# Side-chain swaps in a minibinder against streptococcal pyridoxal kinase

Target, pyridoxal kinase from Streptococcus: MTKILTIAGSDIFAGGGLQADLATITQLGAKGFAAVTCVTALVADEFQVQALTPLQLEQQLASLAAVDFAAIKIGLLPSLEHLELVYQWLRPRAQTPLVLDPVLVLKEKQDQALGQWTSAFEKIAGLSQVMTPNLPEAELLLGRELLDQADLEVGARELSQKFGTAVYLKAGSRIPGSVALDYVWSAGQGSYLEAPQAQGSVNGSGCVLASSLATYLGQGLNLNQASQAAKQFVTAAIEAADEWGVSPYAVK

Starting minibinder, 88 residues: SRQKQLNRIFAAYGRQEYNSLLSEYYVVAMRAVQNQQKIKDLIESGDLSKEGQARLADLYRKLPHLKEQLAAIYQEMQAVQRRIKALQ

The site combines aromatic side chains with acidic loops. On binder helix 1, L6, I9, F10 and Y13 gather around target F13, F47 and W244, while R8, E24 and R31 form salt bridges with target D45, R174 and E139, respectively. Helix 2 lies against the target loop carrying L147 and D148.

All structures and binding changes here are computed predictions, not measurements. Each round is compared with the working design, the best variant up to that point.

## Round 1: R31→F

With R31→F, the binder is predicted to hold the target far more tightly. On helix 1, arginine pairs with target E139 and rests against E145. Phenylalanine gives up the salt bridge but lies across E139, G143, R144 and E145, suggesting that a flat ring suits this surface better than a flexible charge. Binder Y13 also gains contacts with target D11 and G15, and binder V27 with target L140. The swap is carried forward.

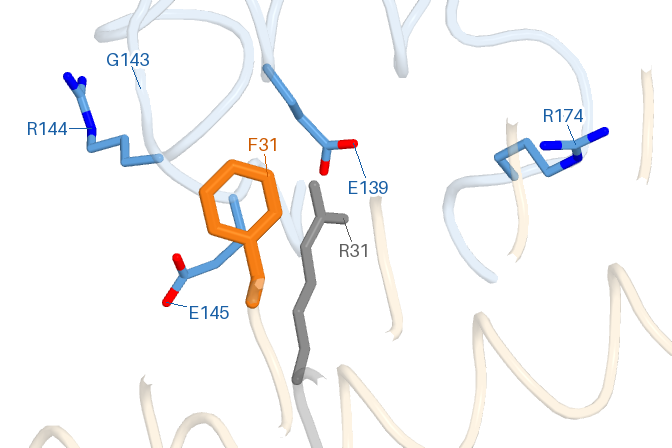
R31→F beside target E139, G143, R144 and E145, with the old side chain in gray, the new one in orange and target residues in blue. Throughout, dashed lines are the polar contacts of just the one model drawn; some don't hold up in repeat predictions, and the text doesn't count them.

## Round 2: E17→P

The E17→P variant probably binds less strongly, as modelled. A hydrogen bond from helix 1 to target S201 gives way to packing against S201 and N203. New contacts appear elsewhere, but binder R15 loses its hydrogen bond to the target D45 backbone. Proline lacks the amide hydrogen a helix relies on, so it may distort this segment. E17 stays.

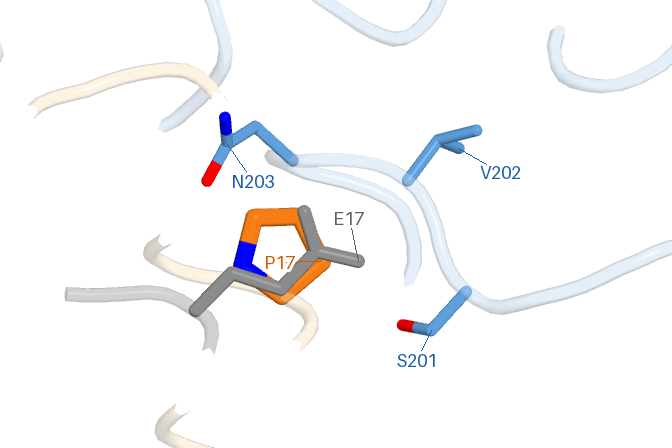
E17→P near target S201, V202 and N203.

## Round 3: R61→Q

If R61→Q is introduced, the predicted verdict is essentially no change. This helix 2 arginine pairs with target D148 in the starting design, but it has no lasting contact in the working design, and glutamine makes none either. That salt bridge therefore seems dispensable. The swap is not kept.

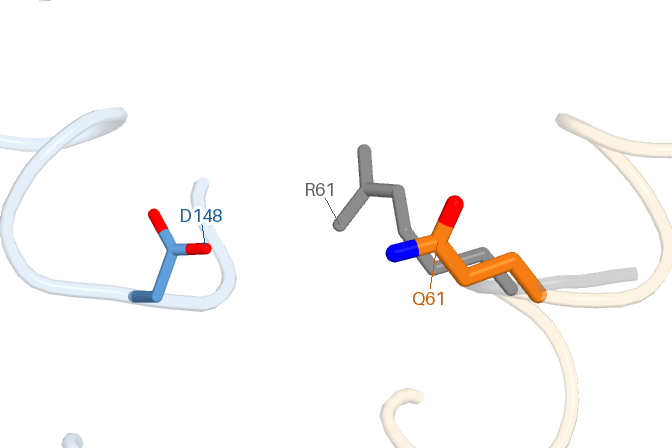
R61→Q with target D148.

## Round 4: R15→H and V80→Q

With R15→H and V80→Q, the computed grip is looser. On helix 1, the shorter histidine loses arginine's hydrogen bond to the target D45 backbone. Position 80, on helix 2, does not consistently touch the target with either residue. The lost bond is a plausible cause, though an effect of Q80 on the binder's fold cannot be excluded. Both swaps are dropped.

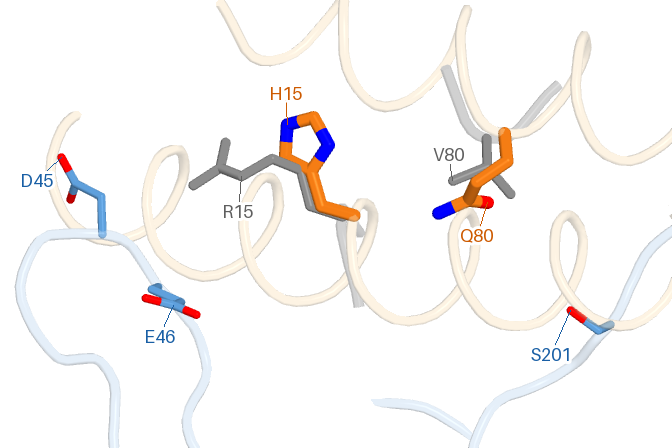
R15→H and V80→Q with target D45, E46 and S201.

## Round 5: A12→T

The A12→T variant is expected to bind about as strongly as the working design. On helix 1, alanine touches target L42, and the larger threonine also reaches E46 and F47. Meanwhile, binder L6 comes away from target W244, so the gain and loss may cancel. A12 remains.

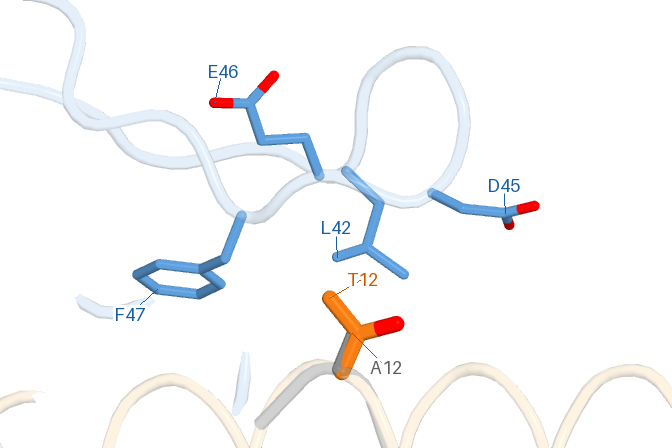
A12→T beside target L42, D45, E46 and F47.

## Round 6: I9→E

If I9→E is introduced, the prediction is a severe impairment. Isoleucine on helix 1 nestles against target F13 and W244. With glutamate, the binder cannot be placed reliably, so its new contacts are unknown. The likely problem is the cost of stripping water from a charged group to bury it between aromatic rings. I9 is retained.

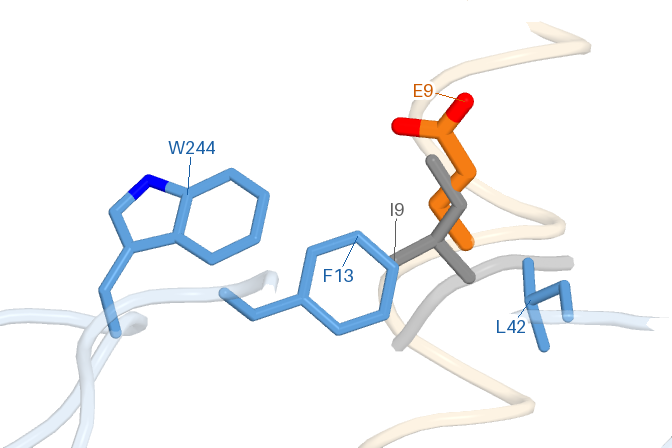
I9→E with target F13, L42 and W244.

## Round 7: F31→H

As for F31→H, the modelled binder holds the target far more loosely. Of phenylalanine's partners, histidine keeps only target E145. Binder Y13 also loses contacts with target D11 and G15, and binder K62 its salt bridge to target E145. A smaller, more polar ring apparently cannot cover the same surface. F31 stays.

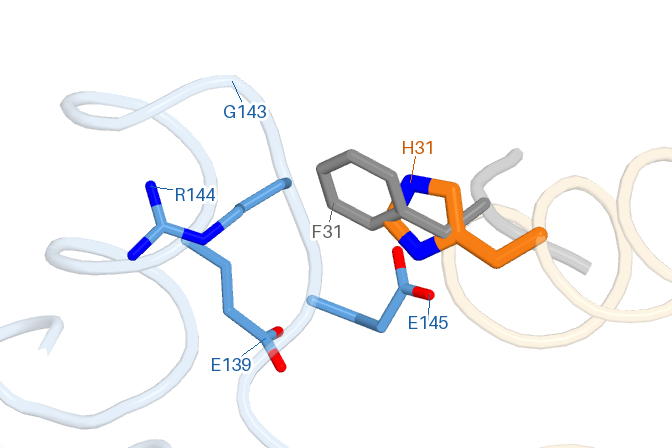
F31→H beside target E139, G143, R144 and E145.

## Round 8: L6→V and V27→F

The variant with L6→V and V27→F is predicted to bind much less strongly. Both helix 1 positions keep their partners: V6 still meets target W244, and F27 adds target E139 to L140. These local contacts do not explain the drop. Binder Y13 loses contacts with target D11 and G15, which may mean the helix shifts, but neither swap can be singled out. Both are discarded.

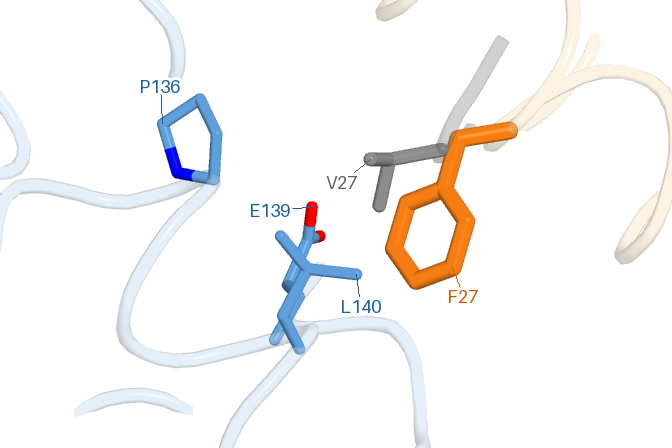
V27→F near target P136, E139 and L140.

## Round 9: H65→F and Q69→W

If H65→F and Q69→W are introduced on helix 2, computed binding is impaired. Position 65 touches target L147 either way. Tryptophan trades glutamine's hydrogen bond to the target L146 backbone for packing against E139, E145 and R174. Binder F31 loses target E145, and binder Y13 again loses contacts, so the added bulk may displace existing interactions. Neither swap is kept.

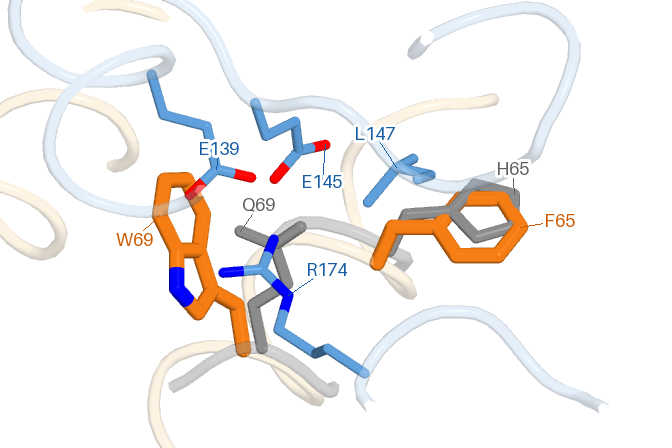
Q69→W and H65→F with target E139, E145, L147 and R174, the old binder superimposed on the new pose.

## Round 10: E17→S

With E17→S, the binder is expected to hold the target much as the working design does. Glutamate's hydrogen bond to target S201 is replaced by one from serine to target N203. Alongside round 2, this suggests that position 17 needs no negative charge and accepts a small polar residue more readily than proline. E17 remains.

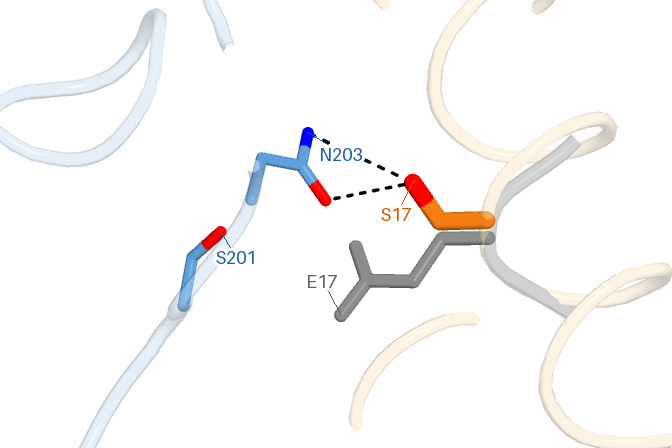
E17→S beside target S201 and N203.

## Round 11: Y13→M and Q69→R

The variant with Y13→M and Q69→R probably binds more strongly, by prediction. Methionine gives up tyrosine's hydrogen bonds to target D11, G15 and N203 and its contact with F47, but keeps target F13 and gains W244. Its flexible nonpolar chain may fit well between those rings.

Arginine exchanges the hydrogen bond to target L146 for a salt bridge with E139 and packing against L135, although it sits near the similarly charged target R174. Either swap could supply the gain, and both enter the working design.

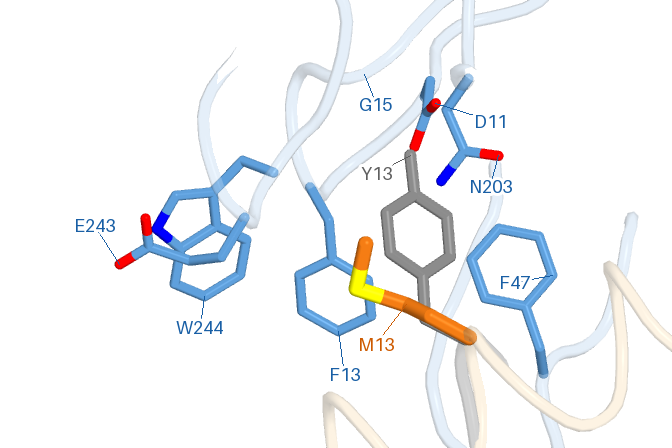
Y13→M among target D11, F13, G15, F47, N203 and W244.

## Round 12: R15→P and F31→Y

If R15→P and F31→Y are introduced, the modelled verdict is a large impairment. R15 now both hydrogen-bonds to the target D45 backbone and pairs with E46, whereas proline does neither and may bend helix 1. Tyrosine preserves the ring's packing and adds hydrogen bonds to the backbone of target E139 and R144. Proline looks the likelier cause, but tyrosine is not tested alone. Both are dropped.

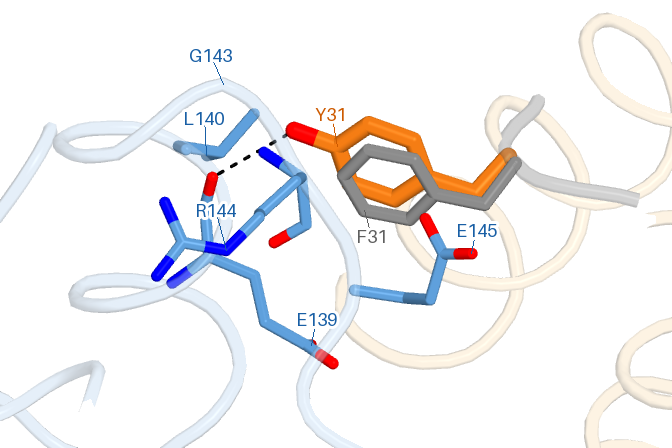
F31→Y beside target E139, G143, R144 and E145.

## Round 13: R15→H and I73→D

With R15→H and I73→D, the predicted hold is looser. Histidine forfeits the links to target D45 and E46. On helix 2, isoleucine only grazes target R174, and aspartate finds no stable partner. Binder E76 also loses its salt bridge to target R174, and binder R69 moves away from target L135 and R174. The echo of round 4 points toward R15→H, though both swaps may contribute. Neither is kept.

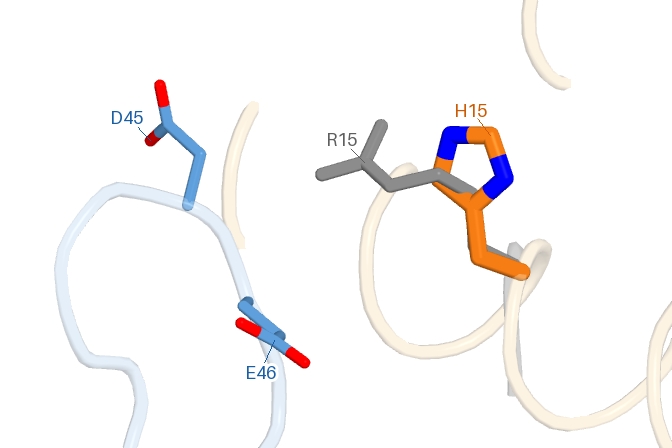
R15→H near target D45 and E46.

## Round 14: V27→L and K62→R

The variant with V27→L and K62→R is expected to bind more strongly. Leucine keeps target L140 and extends to P136, a nonpolar pair suited to an aliphatic chain. On helix 2, arginine retains lysine's contacts with target E145 and L147, adding a hydrogen bond to the E145 backbone and a salt bridge with D151. Its broad guanidinium group can serve several acceptors at once. The contributions cannot be separated, and both swaps are carried forward.

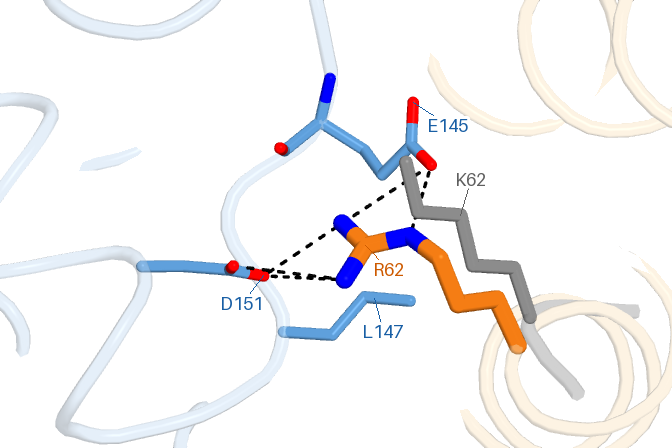
K62→R beside target E145, L147 and D151.

## Round 15: Y26→Q and Q53→K

If Y26→Q and Q53→K are introduced, computed binding stays about the same. Neither position 26 on helix 1 nor position 53 on helix 2 maintains contact with the target before or after, which probably explains the tolerance. The working design is unchanged.

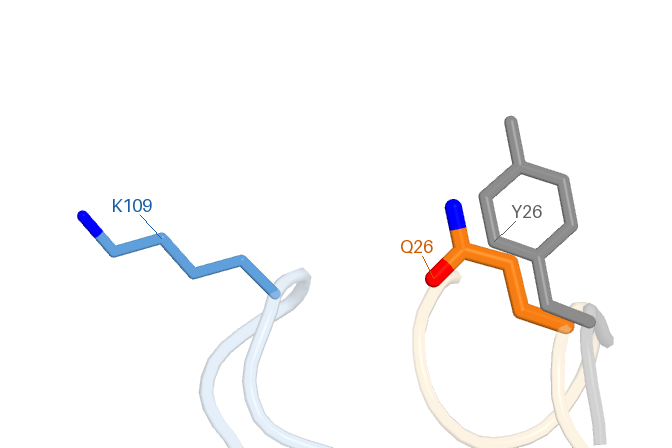
Y26→Q with target K109.

## The resulting design

The best design carries Y13→M, V27→L, R31→F, K62→R and Q69→R. It is predicted to bind far more tightly than the start, with a confidently modelled interface.

Final sequence: SRQKQLNRIFAAMGRQEYNSLLSEYYLVAMFAVQNQQKIKDLIESGDLSKEGQARLADLYRRLPHLKERLAAIYQEMQAVQRRIKALQ

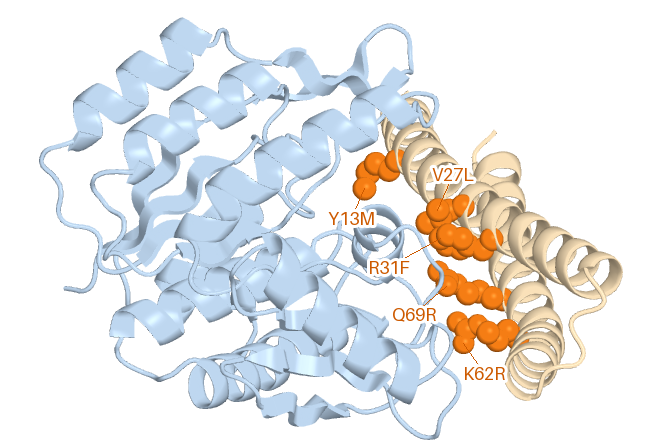
The final complex, with the target in pale blue, the binder in pale orange and side chains that differ from the start as orange spheres.

## What this target wants from a binder

The predictions favor two nonpolar anchors on helix 1. In one, binder L6, I9, F10 and M13 cover target F13 and W244. In the other, binder F31 lies across target E139 and G143 to E145, while binder L27 meets target P136 and L140. Evidence is clearest for isoleucine at 9 and phenylalanine at 31, where swaps are tested alone. M13, L27, R62 and R69 have support only from paired swaps.

Around these anchors, the predictions favor arginines that reach acidic groups: binder R15 at target D45 and E46, R62 at target E145 and D151, and R69 at target E139. Binder positions 12, 17, 26, 53 and 61 tolerate the polar replacements tried, without benefit.

They disfavor glutamate at 9, arginine or histidine at 31, and proline within helix 1. Paired swaps also caution against replacing R15 or placing bulky aromatics at 27 and 69. Extra contacts alone do not ensure tighter predicted binding, so each swap needs judging across the whole interface.